The target is a DUF1858 domain-containing protein from Thermotogae: MIEKITGQMALKQIIEMHSDLGEALSKMGFDTCCSKMSTLEDACKDKGKNLQLVLEKLNQIVDQLNLIESIEEKFKEKI

The starting binder was an antibody Fv, with heavy (HC) and light (LC) chains each numbered sequentially: VH: QVQLVQSGAEVKKPGSSVKVSCKASGGSFSNYALHWVRQAPGQGLEWIGRILPADGDTNYNQKFKGRATITADKSTSTAYMELSSLRSEDTAVYYCARTLFPGGIAIKYWGQGTLVTVSS VL: QIQLTQSPSSLSASVGDRVTITCSASSSVEYIYWYQQKPGKAPKAWIYYTYILASGVPSRFSGSGSGTDYTLTISSLQPEDFATYYCQQLEYSPLTFGGGTKVEIK

Backbone model:
């Protein structure tokens, strides 16, 4: 299960949680190439982005990934 | 970012063999199932088989009985699909594809495809 | 082997139209997966487990169904949605795909 993302997490940390989160950050315009240790909150300030809206998008991805993973765990137990 | 990069296009004669490679980067390799799927020109998708690189466990579509061999090299994060006794109907784009989660079922990541043309 | 029959095999539609694509399985499955493919490109995962949109898929897409009858719906077709859509089952070996539904601009 992937944790809920917070503004205090480093971009590097979020990217390492799942590749889909790294992809989403890149599409939102964050620098994911060199993976800075800056927090999501600080990166949002630097880019002029609303932190709450970014968190909503990222945590929607987290929720979808966790749902898929829970279905797959149930499915493996039946096999 | 997960990326699957396949070897280049091949032109083969009937009766020969082809071996297509699929190099994975941007994540771990061993615990993700890796599938091979082909698509003949203007046609749909057809599953060939899959491998779990960690233990080499394979499962094949019976249609390719004895002709397809799927292998993986963990040290290079590369999977291979070899198809022998080629026929003209084996002309297709061959894709590798990887699951979303380790030990998972749902397929997320696809290679760019490798065109294999079988003609005399 | 489970045969997946997609209907229609092709359709022409205008931007803004509601589009529905069906996938019928020869025997019951628990889940269907959907892929979008554009010419010259690899398939893209589009819908997992019948109804869960893949990351980045617009909310105008939805999936539904159970048993043998499944659908993919586009509520308001956009220019970027013109592609071929494939359904797939992953529950029974061999893994099988539907024949595809090509969505074309009218």
């Amino acid at each position: 299960m992937i944790e809920k993302i917070t503004g205090q997490m480093a971009l590097k940390q979020i990217i390492e949680m799942h590749s889909d989160l790294g992809e989403a950050l890149s599409k939102m315009g964050f620098d994911t190439c060199c993976s800075k240790m800056s927090t999501l909150e600080d990166a949002c300030k630097d880019k002029g982005k609303n932190l709450q809206l970014v968190l909503e998008k990222l945590n929607q991805i987290v929720d979808q990934l966790n749902l898929i993973e829970s279905i797959e765990e149930k499915f493996k137990e039946k096999i | 970012q997960v990326q699957l990069v396949q070897s280049g296009a091949e032109v083969k004669k009937p009766g020969s063999s082809v071996k297509v490679s699929c190099k994975a980067s941007g994540g771990s390799f061993s615990n993700y199932a890796l599938h091979w799927v082909r698509q003949a020109p203007g046609q749909g998708l057809e599953w060939i088989g899959r491998i779990l690189p960690a233990d080499g466990d394979t499962n094949y579509n019976q249609k390719f009985k004895g002709r397809a061999t799927i292998t993986a090299d963990k040290s290079t994060s590369t999977a291979y699909m070899e198809l022998s006794s080629l026929r003209s109907e084996d002309t297709a784009v061959y894709y590798c594809a990887r699951t979303l989660f380790p030990g998972g079922i749902a397929i997320k990541y696809w290679g760019q495809g490798t065109l294999v043309t079988v003609s005399s | 082997q489970i045969q997946l029959t997609q209907s229609p095999s092709s359709l022409s539609a205008s931007v803004g139209d509601r589009v529905t694509i069906t996938c019928s399985a020869s025997s019951s499955v628990e889940y269907i997966y959907w892929y979008q493919q554009k010419p010259g490109k690899a398939p893209k995962a589009w819908i997992y487990y019948t109804y869960i949109l893949a990351s980045g898929v617009p909310s105008r897409f939805s999936g539904s169904g159970s048993g043998t009858d499944y659908t993919l719906t586009i509520s308001s077709l956009q220019p970027e949605d013109f592609a071929t859509y494939y359904c797939q089952q992953l529950e029974y070996s061999p893994l099988t795909f539907g024949g595809g539904t090509k969505v074309e601009i009218k």

All structures and binding outcomes described here were computed, not measured.

## HC Phe101→Leu

Predicted binding after HC Phe101→Leu was better than that of the starting design, and this mutant became the reference. In CDR-H3, phenylalanine had rested against target Leu65, Ile68 and Glu69; leucine gave up Leu65. Elsewhere, backbone hydrogen bonds formed from HC Val2 to target Ser19 and from HC Leu100 to target His18, while HC Tyr109 lost its bond to Ser19. The smaller hydrophobic side chain may have let the heavy chain settle more favorably.

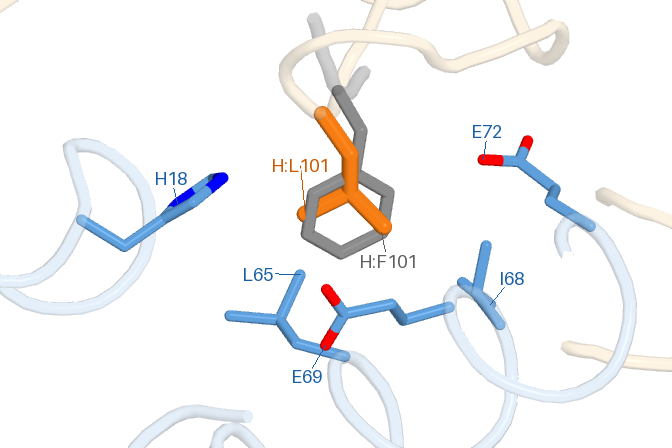
HC Phe101→Leu, with the old side chain gray, the new one orange, and target His18, Leu65, Ile68, Glu69 and Glu72 blue. The close-ups each come from a single predicted structure, whose polar contacts are dashed; the text counts only contacts that most of the models share.

## HC Leu100→Ser

Grafting HC Leu100→Ser onto the reference greatly loosened its predicted grip. This CDR-H3 leucine had nestled against target His18, Leu65 and Ile68. The mutant could not be placed reliably on the target, so its contacts are unknown, but a small polar serine would be expected to cover that largely hydrophobic patch poorly.

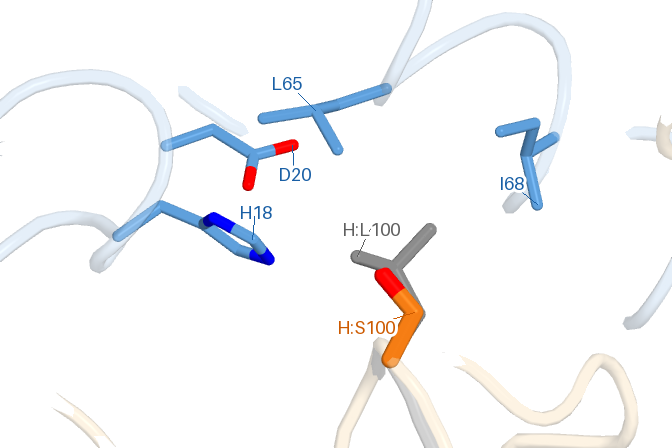
HC Leu100→Ser with target His18, Asp20, Leu65 and Ile68.

## LC Ile52→Leu/Ser55→Tyr

The modelled affinity conferred by LC Ile52→Leu/Ser55→Tyr exceeded that of the reference, and both CDR-L2 mutations were carried forward. LC Leu52 kept target Leu67 but lost Gln64 and Ile68 in this model. LC Tyr55 traded serine's contact with target Asp20 for Glu23, Ala24 and Ile61. The ring's greater reach was a plausible benefit, although neither mutation was tested alone.

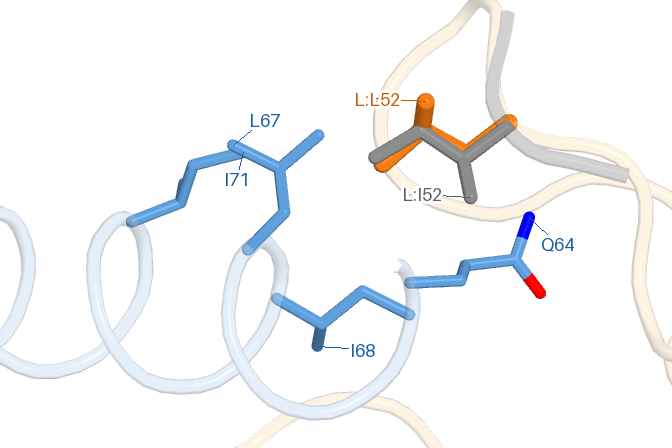
LC Ile52→Leu with target Gln64, Leu67, Ile68 and Ile71.

## HC Leu101→Asp

The effect of HC Leu101→Asp on computed binding, judged against the reference, was a large reduction. Aspartate hydrogen-bonded to target His18, but abandoned Ile68 and Glu69 and brought a negative charge close to Glu72. The backbone bonds of HC Val2 and HC Leu100 also disappeared. Repulsion and lost contacts apparently outweighed a new salt bridge from HC Lys108 to target Glu23 and a restored bond from HC Tyr109 to target Ser19.

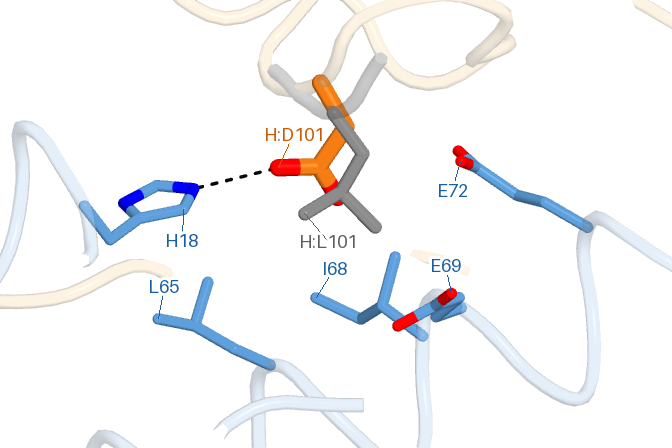
HC Leu101→Asp amid target His18, Leu65, Ile68, Glu69 and Glu72.

## LC Leu90→Lys/Glu91→Gln

The predicted grip of the LC Leu90→Lys/Glu91→Gln mutant tightened, making it the new reference. In CDR-L3, LC Leu90 had made no lasting contact, and lysine only grazed target Phe75 and Ile79. LC Gln91 kept glutamate's contact with Phe75 and added Ile79. A neutral amide may sit more comfortably than a carboxylate beside these nonpolar residues, though this pair did not separate the contributions.

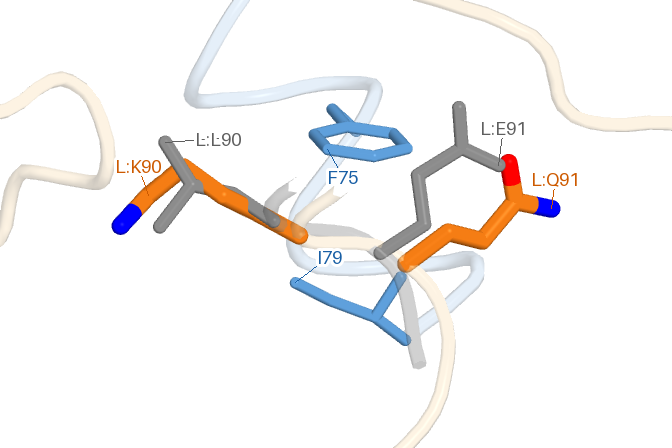
LC Leu90→Lys/Glu91→Gln beside target Phe75 and Ile79.

## LC Tyr31→Phe/Lys90→Glu

Binding after LC Tyr31→Phe/Lys90→Glu was predicted to be worse than that of the reference. Either ring at LC 31, in CDR-L1, lay against target Ile71 and Phe75, while LC 90 remained marginal, now brushing only Ile79. HC Val2 lost its bond to target Ser19, and HC Lys108 its salt bridge to target Asp20. The local contacts did not reveal which mutation was responsible.

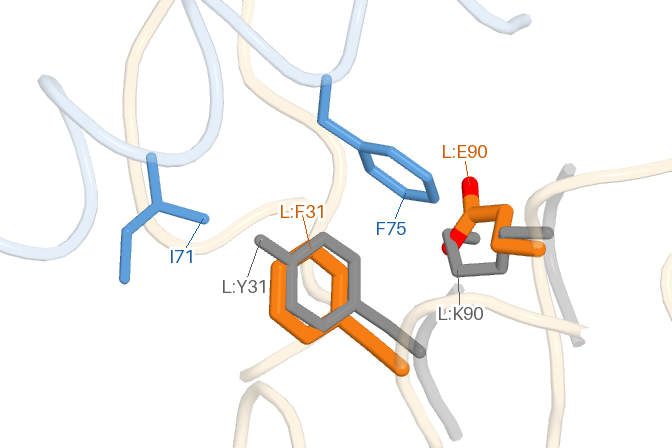
LC Tyr31→Phe/Lys90→Glu with target Ile71 and Phe75.

## LC Gln91→Glu

Introducing LC Gln91→Glu into the reference loosened its modelled grip. Glutamate still met target Phe75 but no longer Ile79. Because LC Lys90 stayed in place, this reversal isolated a benefit of glutamine. The side chains are nearly equal in size, which suggested that charge made the difference.

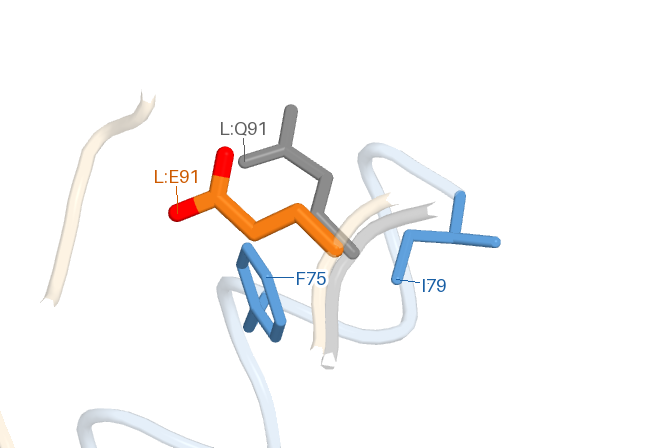
LC Gln91→Glu beside target Phe75 and Ile79.

## HC Lys108→Arg

The predicted affinity conferred by HC Lys108→Arg surpassed that of the reference, and the mutation was kept. Lysine at this CDR-H3 position had formed a salt bridge with target Asp20; arginine engaged Glu23 as well. Its broad guanidinium group probably spanned the neighboring carboxylates more easily than lysine's compact ammonium group could.

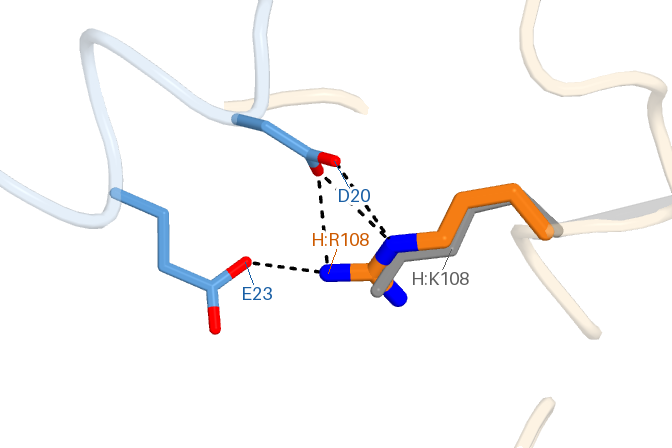
HC Lys108→Arg with target Asp20 and Glu23.

## HC Leu101→Ser

Judged against the reference, HC Leu101→Ser reduced predicted binding. Leucine's packing against target Ile68 and Glu69 gave way to a faint contact with Glu72. Since serine is uncharged, losing nonpolar bulk here appeared costly even without the repulsion that aspartate had introduced.

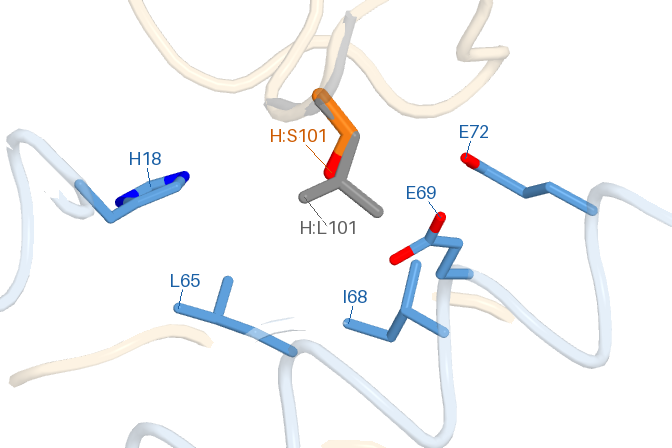
HC Leu101→Ser amid target His18, Leu65, Ile68, Glu69 and Glu72.

## HC Arg108→His/LC Gln91→Phe

The computed grip of the HC Arg108→His/LC Gln91→Phe mutant loosened relative to the reference. Histidine, shorter and mostly neutral, lost the salt bridges and only skimmed target Asp20. LC Phe91 retained target Phe75 and Ile79 and added Lys78, while LC Tyr55 lost target Lys27. The missing charge pairing may have outweighed any gain from the ring, but the mutations were not separated.

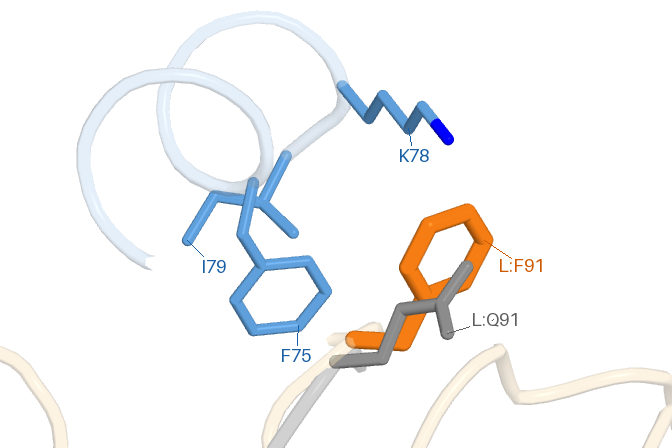
LC Gln91→Phe with target Phe75, Lys78 and Ile79.

## LC Leu53→Gln/Gln91→Glu

Modelled binding after LC Leu53→Gln/Gln91→Glu was weaker than that of the reference. LC 53, in CDR-L2, kept its hydrogen bond to target Gln64, as a backbone interaction often can after substitution. LC Glu91 again lost target Ile79, and LC Glu30 lost its packing against target Lys78. Glutamate at LC 91 had already been unfavorable alone, so the role of LC Gln53 remained unclear.

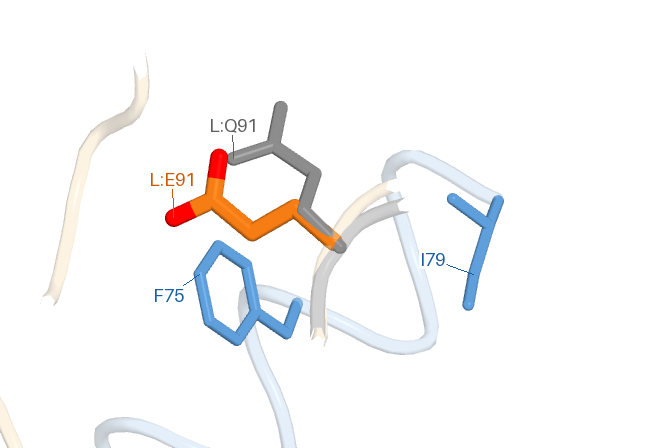
LC Gln91→Glu with target Phe75 and Ile79.

## LC Leu52→Asn/Gln91→Tyr

Grafting LC Leu52→Asn/Gln91→Tyr onto the reference sharply loosened its predicted hold. In the current reference, LC Leu52 contacted target Leu67 and Ile68; asparagine kept only Ile68. LC Tyr91 held target Phe75 but lost Ile79. Elsewhere, LC Glu30 shifted its packing from target Lys78 to Phe75, HC Ile105 lost target Lys76, and HC Val2 lost its bond to target Ser19. Poorer hydrophobic coverage at either mutated site could have contributed.

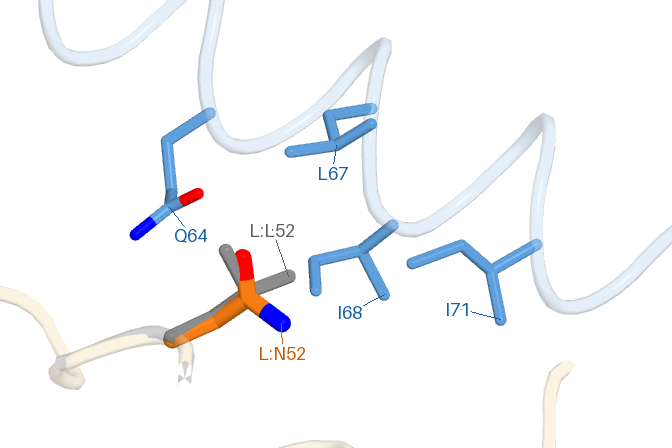
LC Leu52→Asn with target Gln64, Leu67, Ile68 and Ile71.

## HC Ile105→Gly/Arg108→Lys

The computed affinity conferred by HC Ile105→Gly/Arg108→Lys trailed far behind that of the reference. The CDR-H3 isoleucine had lain across target Glu72, Phe75, Lys76 and Ile79, with a backbone hydrogen bond to Glu72. Glycine scarcely reached Glu72, and HC Lys108 merely brushed target Asp20, without salt bridges.

Other losses included the bond from HC Gly103 to target Lys76, and new contacts from HC Trp47 and HC Arg50 to target Ile79 did not compensate. Glycine removes a side chain and frees the backbone, so it may have unsettled the loop, on top of the known cost of giving up arginine.

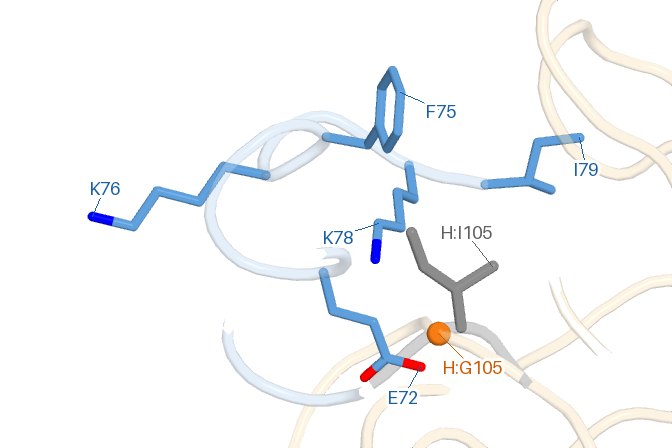
HC Ile105→Gly with target Glu72, Phe75, Lys76, Lys78 and Ile79.

## HC Leu100→Val

The predicted effect of HC Leu100→Val was a reduction in binding relative to the reference. Valine preserved the backbone bond to target His18 but lost the packing against His18, Leu65 and Ile68. Hydrophobicity alone seemed insufficient: valine is a carbon shorter and probably could not reach the patch.

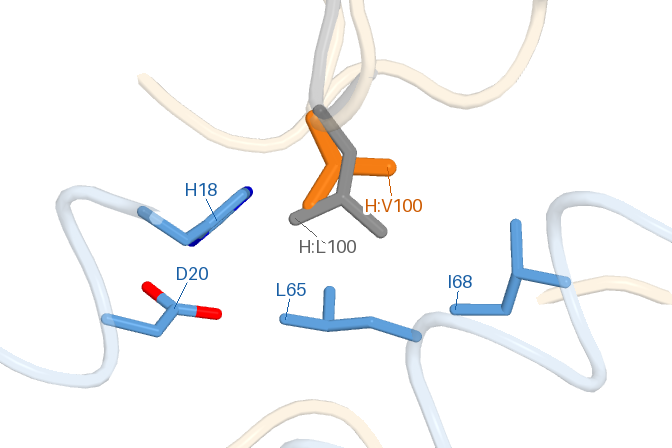
HC Leu100→Val with target His18, Asp20, Leu65 and Ile68.

## LC Tyr49→Lys

The modelled grip of the LC Tyr49→Lys mutant was far looser than that of the reference. This CDR-L2 tyrosine had covered target Ile68, Ile71, Glu72 and Phe75 and hydrogen-bonded to Glu72. Lysine retained only Ile71 and, despite its charge, formed no salt bridge with Glu72. The site appeared to suit a broad ring with a polar tip.

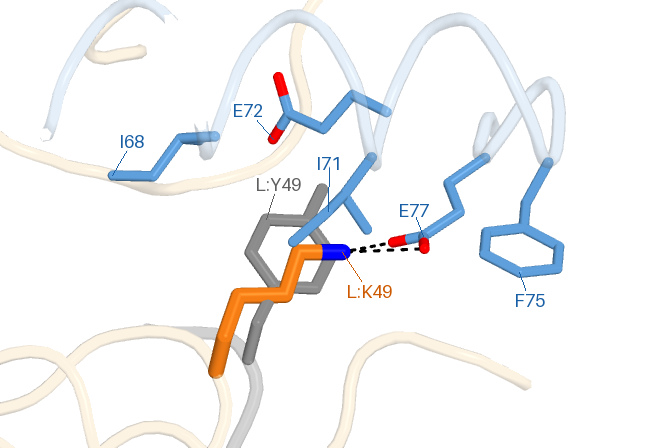
LC Tyr49→Lys with target Ile68, Ile71, Glu72, Phe75 and Glu77.

## HC Leu101→His

Predicted binding after HC Leu101→His was worse than that of the reference. Histidine kept target Glu69, touched Leu65 and hydrogen-bonded to the Leu65 backbone, but lost Ile68. Aspartate and serine had lost Ile68 too, suggesting that covering this nonpolar residue mattered more than adding a hydrogen bond.

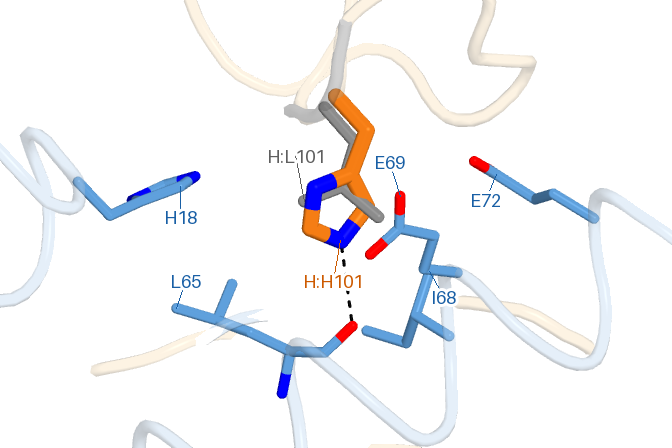
HC Leu101→His amid target His18, Leu65, Ile68, Glu69 and Glu72.

## The resulting design

The best design combined HC Phe101→Leu/Lys108→Arg with LC Ile52→Leu/Ser55→Tyr/Leu90→Lys/Glu91→Gln. Its interface was modelled with confidence, and its predicted binding was far better than at the start.

Its sequence was: VH: QVQLVQSGAEVKKPGSSVKVSCKASGGSFSNYALHWVRQAPGQGLEWIGRILPADGDTNYNQKFKGRATITADKSTSTAYMELSSLRSEDTAVYYCARTLLPGGIAIRYWGQGTLVTVSS VL: QIQLTQSPSSLSASVGDRVTITCSASSSVEYIYWYQQKPGKAPKAWIYYTYLLAYGVPSRFSGSGSGTDYTLTISSLQPEDFATYYCQQKQYSPLTFGGGTKVEIK

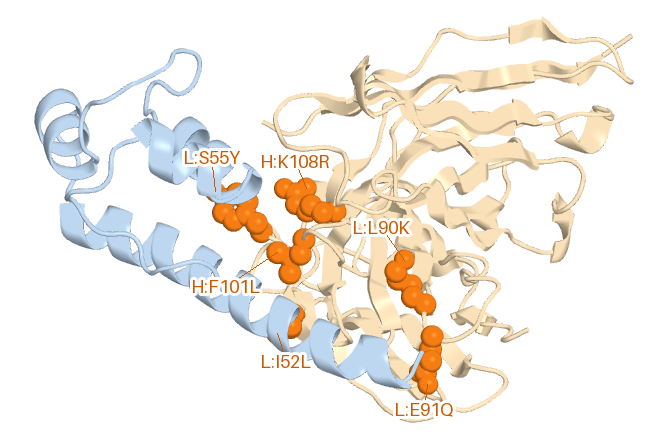
The final complex, with the target pale blue, the binder pale orange, and side chains that differ from the start as orange spheres.

## What the predictions favored

The predictions favored nonpolar coverage of the target's helical face from Leu65 through Ile68 and Ile71 to Phe75, continuing to Ile79. Leucine served best among the residues tried at HC 100 and HC 101, and tyrosine at LC 49 combined packing with a hydrogen bond to target Glu72. HC Ile105, LC Leu52 and LC Tyr55 extended the coverage, although their support came only from paired mutations.

Around that core, the models preferred arginine at HC 108, facing target Asp20 and Glu23, and neutral glutamine at LC 91, beside target Phe75 and Ile79. Backbone hydrogen bonds tied CDR-H3 to target His18, Glu72 and Lys76.

The predictions argued against shortening HC 100, replacing the LC 49 ring with lysine, or putting glutamate at LC 91. They also disfavored polar residues at HC 101, above all a negative charge next to target Glu72.